# Antibody Fv design against inorganic pyrophosphatase

Target, inorganic pyrophosphatase: MNLLKDISCGKNPPEEINVVVEIPKGSNNKYEIDEGIGAIFLDRTLYGPQTFPFEYGFMPQTKSEDGDPLDIVLLASRPTFPGCVVKSRPVGMIYMEDEAGIDNKIIAVPIEKIDPRFKEIQNVEDLPEHQKKEFQNFFETYKLLEPNKFVKITGWDTADKAKEIIKRSVEKYKNK

Starting Fv, with heavy (HC) and light (LC) chains each numbered sequentially: VH: EVKLLESGPGLVQPSQTLSLTCTVSGFSVKNYAVSWVRQPPGKGLEWIAAILANGNTLYNSALKSRLSINRDTSKSQVFLKMNSLQTEDTAIYFCTRKKTRGNRRYWGPGTMVTVSS VL: DIQMTQSPPSLSASLGDKVTITCQASQDIRRKLAWYQQKPGKAPRQLIRYASILLLGTPSRFSGSGSGRDFSFSISNVASEDIASYYCLQDYDLDTFGAGTKLEIK

Structure prediction before any mutation:
Amino acid sequence: MNLLKDISCGKNPPEEINVVVEIPKGSNNKYEIDEGIGAIFLDRTLYGPQTFPFEYGFMPQTKSEDGDPLDIVLLASRPTFPGCVVKSRPVGMIYMEDEAGIDNKIIAVPIEKIDPRFKEIQNVEDLPEHQKKEFQNFFETYKLLEPNKFVKITGWDTADKAKEIIKRSVEKYKNK
Amino acid sequence: EVKLLESGPGLVQPSQTLSLTCTVSGFSVKNYAVSWVRQPPGKGLEWIAAILANGNTLYNSALKSRLSINRDTSKSQVFLKMNSLQTEDTAIYFCTRKKTRGNRRYWGPGTMVTVSS
Amino acid sequence: DIQMTQSPPSLSASLGDKVTITCQASQDIRRKLAWYQQKPGKAPRQLIRYASILLLGTPSRFSGSGSGRDFSFSISNVASEDIASYYCLQDYDLDTFGAGTKLEIK
């Protein structure tokens, strides 16, 4: 099983997408998909005490400007596990940059059948303000003990923008 | 498609200043870090300098006093300047772009610079 | 500054041999090490990321291992097309290349 190639990007992208979880909520381990093997490897244990406040992964069969699959922040009631595929829908964007460049994230939630608790989240403005502060704090601090590493959040954007990026990235993958 | 292309003078004399340009396409220089690497003939690869997305610059400590790196985001270009050239600065000069994720890079084809009187 | 000590500086091998190249970092760099192949007059080509993970298009006869400070790179069943120089690169803190290893076929 190659998690990048053998899992479709979703039933009806950009409205319904598949998210492959790399890092479950609560993890202090940073797992990453290996492009060549298509399996999830431990990249590192974080240098600080932070844990991921969300599920983190990718949308299979997509290609971003950087050539990698789209990065997804997936909200979840309970942690899943590395390699878990969750049927989801996009609700927003997080704009950020790190030392290598722009590193934006799609925010998604599980579809209602998977978890009805997210039914009322349709756009980024529906997220609790403290939750957005928590995500920003996590991203801006989790690399602080690593030499010459940083993250800066530069903004947030709507579900429509996320869907636009998803459409483009699905097409870019097909045209590889 | 991400592409980087170096250009420069080819032949320069000692004590002069080298000016190199990396012209990029498929991405914005304000969005990604760009680095310079050189290779003297028959010798190994040497990282020289980088300009980060936020505009911060990093230099090889042994060369720092002679180097500057700048960019022009409207022209999609990154510039390397090296003062007080010596014959030992003869090398192929590459510009590279690091991916934001993973331990990977894009490379230009390189440009040869010969420092000779 | 992180120093990368690569050895040997050159290797001479017969077709079908196994060769091994090592890199030692001056400090713990976790797995932030890449291996590159460079043929004369060409840009370097990355073969391996994160010390051991082959990039797409890298032949399976290439392998890498190690973490922390000690890393190795091997070519099993050396072929004539493997004539090149090989470099490690750390990107844990800034970028530092090893001095390189030139592989020649007898």

All structures and binding effects described here are computed predictions, not experimental results.

## CDR-H3 and the surrounding loops

The first mutant is HC G102→Y / LC Y92→W. HC G102 has no stable target contact, while LC Y92 lies against target Y47 and P147 and hydrogen-bonds to Y47. The pair gives a predicted gain and becomes the current lead. HC Y102 rests on target E32 and E35 and hydrogen-bonds to the backbone of I33 and E35. LC W92 gives up its hydrogen bond but extends to target E146. Both larger side chains probably cover more surface, though their contributions cannot be separated.

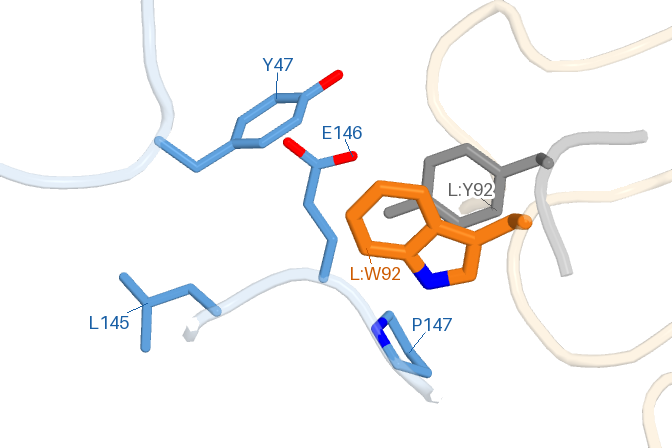
LC Y92→W near target Y47, E146 and P147, with the old side chain gray, the new one orange and target residues blue. Each close-up shows one of several predicted models, with close polar atoms joined by dashes; the text follows the consensus of the predictions, so the two can differ.

In HC K99→M / T100→I, the original lysine forms a salt bridge with target D68 and hydrogen-bonds to the D66 backbone, while the threonine only brushes D66, D68 and I102. Predicted binding is weaker, and the lead stays. HC I100 meets target A100, G101 and D103, but M99 loses the lysine's bonds, and HC R101 and Y102 lose hold of target E32. Added nonpolar contact seems a poor trade for these interactions in such an acidic region.

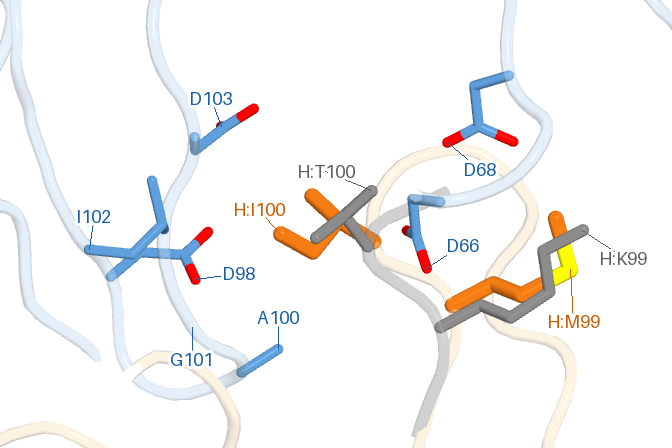
HC K99→M / T100→I among target D66, D68, A100, G101 and D103.

HC Y32→N shrinks a CDR-H1 residue that grazes target D66, A100 and G101. This is expected to hurt and is not kept. The asparagine grazes the same residues, so local contacts explain little. Elsewhere, LC Y50 loses a hydrogen bond to the target D43 backbone, while other contacts form.

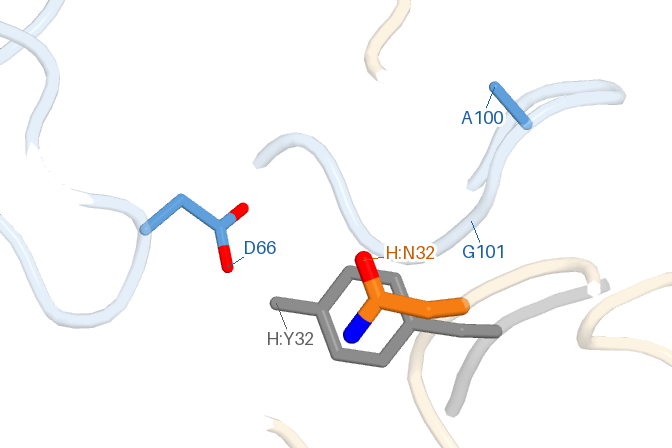
HC Y32→N beside target D66, A100 and G101.

HC L58→I / LC L94→P replaces two leucines, each lightly touching target N148. The predicted effect is negative, so both leucines stay. Neither new residue holds a target contact, and HC K98 and LC K32 now sit near the like-charged target K149. That repulsion, or proline's constraint on CDR-L3, may contribute.

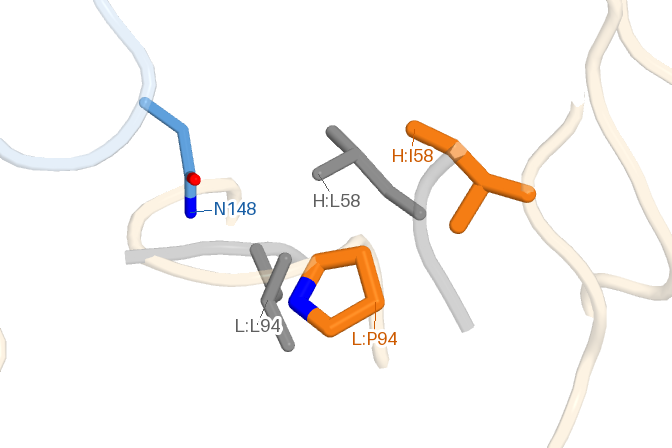
HC L58→I / LC L94→P near target N148.

HC Y102→D / LC R30→K alters the tyrosine lying on target E32 and E35 and an arginine lying against target Y47. The mutant shows a predicted loss and is dropped. LC K30 still meets Y47, but HC D102 loses the ring's contacts and places a negative charge beside target E35. The aspartate is the likelier cause, although it is not tested alone.

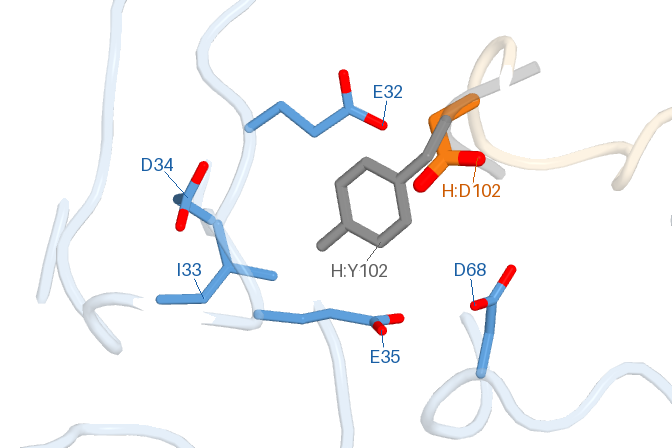
HC Y102→D near target E32, I33 and E35.

In HC R101→Y / LC D93→S, the arginine being replaced forms salt bridges with target E22, E32 and D71 and rests on D68. The aspartate contacts target P147 and hydrogen-bonds to N148. Predicted binding is far weaker, and the lead is unchanged. The mutant cannot be placed reliably on the target, so its contacts are unknown. Removing a positive charge from a cluster of carboxylates is a plausible cause, but the LC replacement may share responsibility.

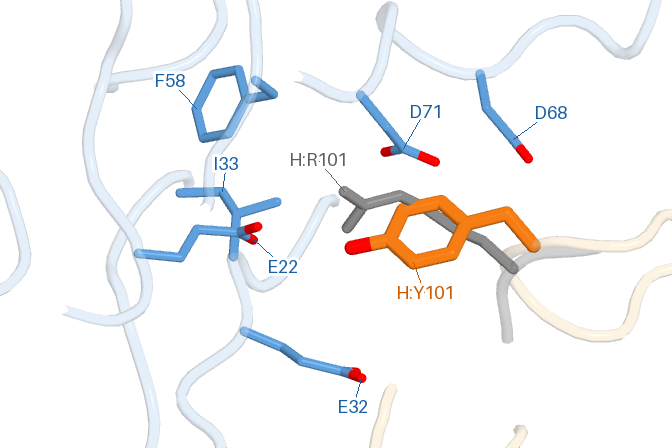
HC R101→Y with target E22, E32, D68 and D71.

## CDR-L1 and target Y47

LC R30→Y changes only the arginine lying against target Y47. The replacement is expected to help and joins the current lead. The tyrosine contacts the same residue, while HC T100 and Y106 gain hydrogen bonds to target D66. An aromatic ring may suit Y47 better than the flexible, charged arginine or lysine does.

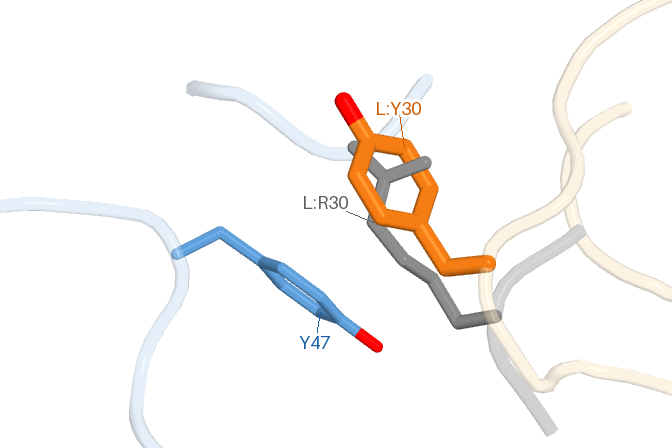
LC R30→Y next to target Y47.

LC K32→E reverses the charge of a residue making only slight contact with target Y47 and E146. A predicted gain follows, and the glutamate is carried forward. It forms a salt bridge with target R44 and both touches and hydrogen-bonds to Y47. These interactions apparently outweigh its closeness to the like-charged target E146. Even on a largely acidic surface, the local partner can call for a negative charge.

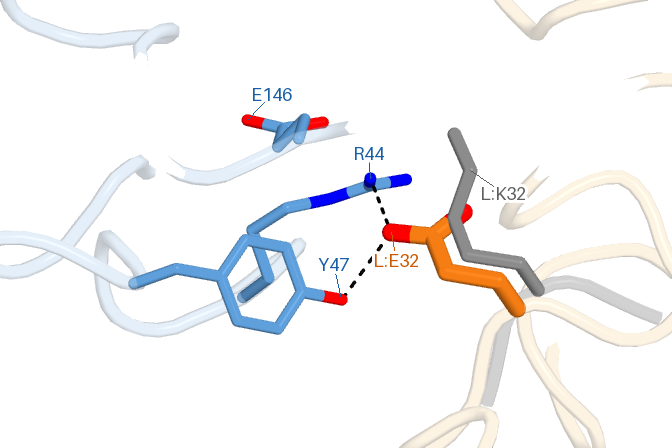
LC K32→E among target R44, Y47 and E146.

## Around target E35 and A100

LC L56→I reshapes a CDR-L2 side chain resting on target E35. Predicted binding is essentially unchanged, and the lead keeps leucine. Isoleucine meets E35 and also G36, suggesting that either aliphatic shape fits.

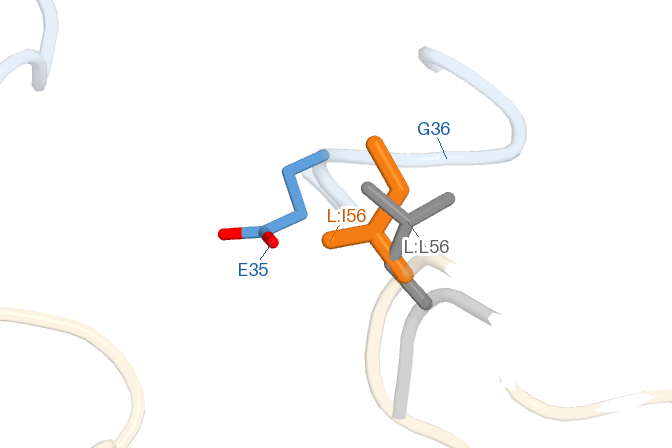
LC L56→I beside target E35 and G36.

HC A53→S adds a hydroxyl to a CDR-H2 residue that skims target E97 and G101. The predicted effect is neutral, so alanine remains. Serine also approaches target D98 but makes no hydrogen bond to the target, which may be why it adds nothing.

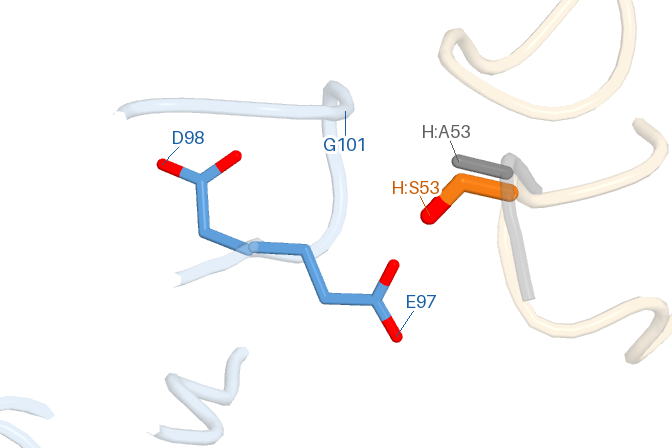
HC A53→S near target E97, D98 and G101.

HC Y102→L / LC L56→F changes two residues that touch target E35, with the tyrosine also contacting target E32 and hydrogen-bonding to the I33 backbone. The result is a large predicted loss, and neither is adopted. HC L102 still meets E35 and makes a backbone hydrogen bond to target E32, but the I33 bond disappears, as does the HC R101 salt bridge to target E32. LC F56 shifts from target E35 to G36. Together with the aspartate mutant, this suggests that tyrosine's ring and hydroxyl suit HC 102, though the phenylalanine may also be costly.

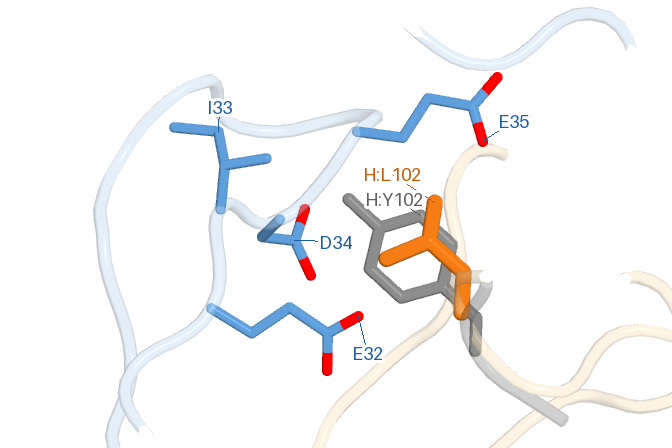
HC Y102→L with target E32, I33 and E35.

HC A33→L enlarges a residue that sits against target A100 and shares a backbone hydrogen bond with it. This is expected to hurt, and the lead retains alanine. Leucine preserves both interactions and adds contact with target E99, so the contacts do not account for the loss. Crowding where the backbones meet is one possibility.

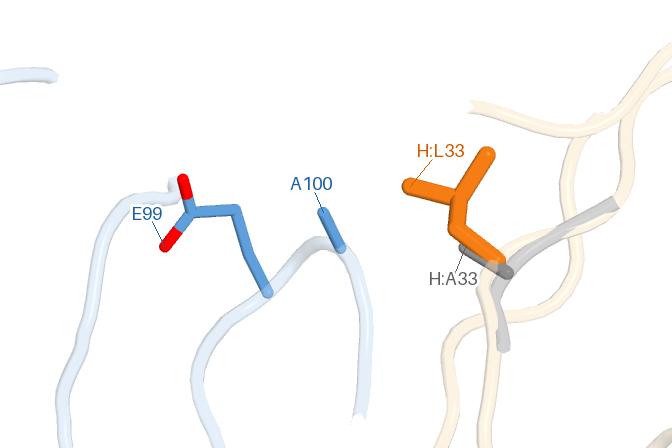
HC A33→L near target E99 and A100.

## CDR-L2 and target D43 and R44

HC R104→T / LC Y50→Q removes an arginine paired with target E35 and a ring lying across target D43 and R44. Predicted binding weakens, and the mutant is set aside. HC T104 has no lasting target contact, LC Q50 only grazes D43, and LC E32 loses its salt bridge to target R44. The missing charge pairs offer a likely explanation, without singling out either replacement.

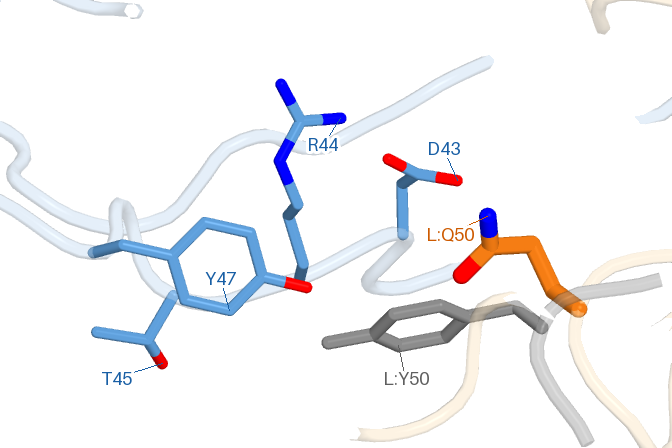
LC Y50→Q near target D43, R44 and Y47.

LC Y50→L changes that same ring on target D43 and R44 by itself. There is no clear predicted change, so tyrosine stays. Leucine keeps contact with D43, and LC R31 gains a hydrogen bond to that residue's backbone, while LC E32 loses some contact with target Y47. An aromatic ring therefore seems optional at LC 50.

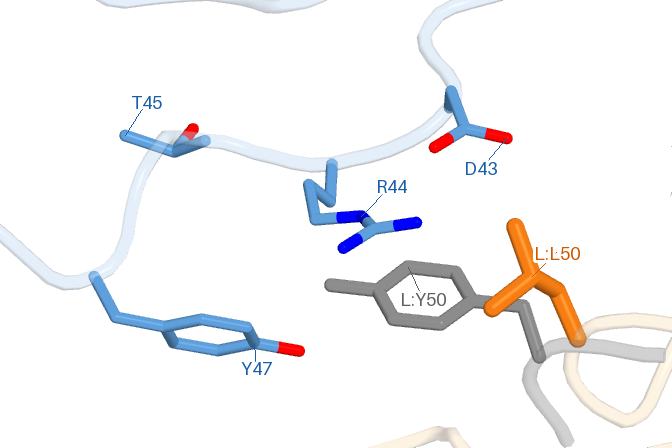
LC Y50→L near target D43, R44 and Y47.

## CDR-H3 and target D66

In HC T100→R / LC L55→Q, the threonine hydrogen-bonds to target D66 through both backbone and side chain, and the leucine has no regular target contact. Predicted binding is stronger, making this the current lead. HC R100 keeps the backbone bond and forms salt bridges with target D98 and D103, although HC K99 loses its bridge to target D68 and LC R49 loses those to target E32 and D43. LC Q55 stays off the target. Arginine probably drives the gain by pairing with acids that threonine and isoleucine cannot neutralize, but an indirect LC effect is not excluded.

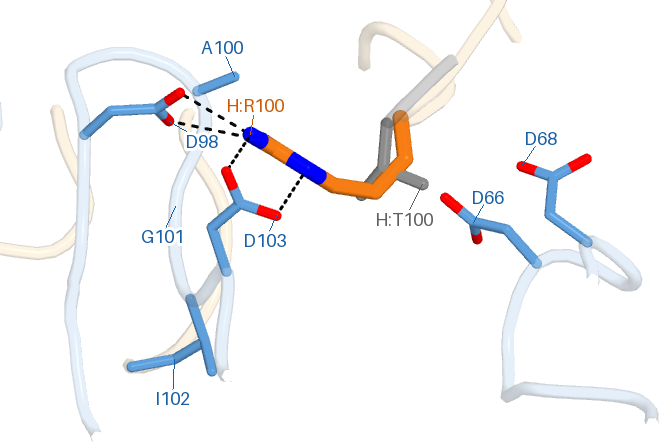
HC T100→R among target D66, D98 and D103.

HC R97→I replaces an arginine that forms a salt bridge with target D66. The predicted effect is negative, and the lead stands. Isoleucine makes no stable target contact, and CDR-H1 loses hydrogen bonds to target E65, A100 and I102, while CDR-H2 picks up contacts with target G101, N148 and F150. The arginine may help position the heavy chain as well as pair with D66.

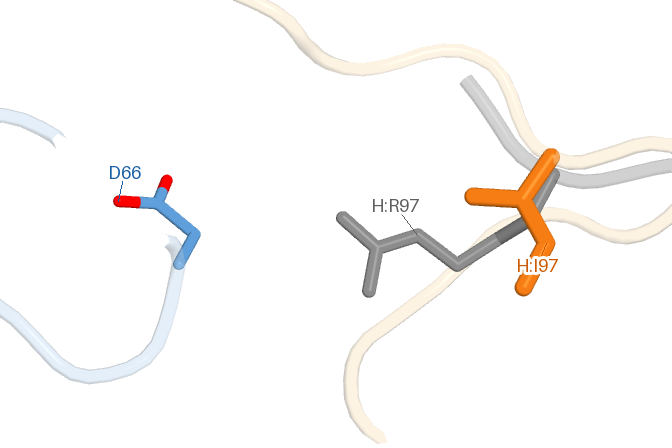
HC R97→I beside target D66.

## The interface as a whole

The best design carries HC T100→R / G102→Y and LC R30→Y / K32→E / L55→Q / Y92→W. Its predicted binding is much stronger than the starting Fv's, and its interface is modelled with confidence.

Final sequence: VH: EVKLLESGPGLVQPSQTLSLTCTVSGFSVKNYAVSWVRQPPGKGLEWIAAILANGNTLYNSALKSRLSINRDTSKSQVFLKMNSLQTEDTAIYFCTRKKRRYNRRYWGPGTMVTVSS VL: DIQMTQSPPSLSASLGDKVTITCQASQDIYRELAWYQQKPGKAPRQLIRYASILQLGTPSRFSGSGSGRDFSFSISNVASEDIASYYCLQDWDLDTFGAGTKLEIK

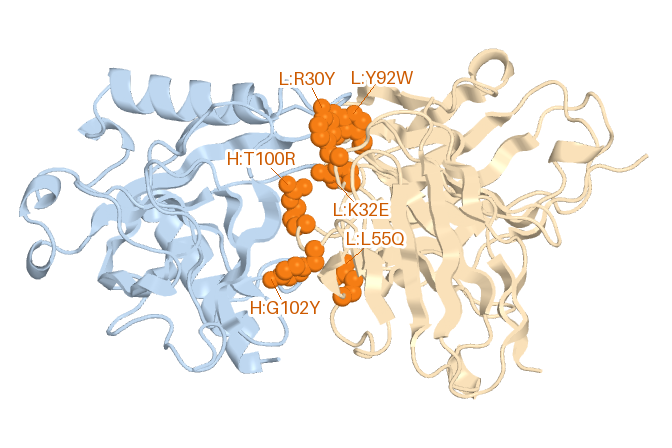
The final complex, with the target pale blue, the binder pale orange and side chains that differ from the start as orange spheres.

The predictions favor an arginine-rich CDR-H3 facing the target's acids: HC R97 at D66, R100 at D98 and D103, R101 at E22, E32 and D71, and R104 at E35. They also favor tyrosine at HC 102, along target residues 32–35, and a small side chain at HC 33, where CDR-H1 pairs with the target backbone. On the light chain, the preferred arrangement puts aromatic LC Y30 and W92 against target Y47 and an acid at LC 32 opposite target R44. Of these preferences, only those at HC 33, HC 97, LC 30 and LC 32 rest on single replacements.

LC 50, LC 56 and HC 53 tolerate modest changes without predicted benefit. The models argue against stripping positive charge from CDR-H3, placing an acid beside target E35, trading HC Y32 for asparagine, or enlarging HC A33 to leucine merely to add contact.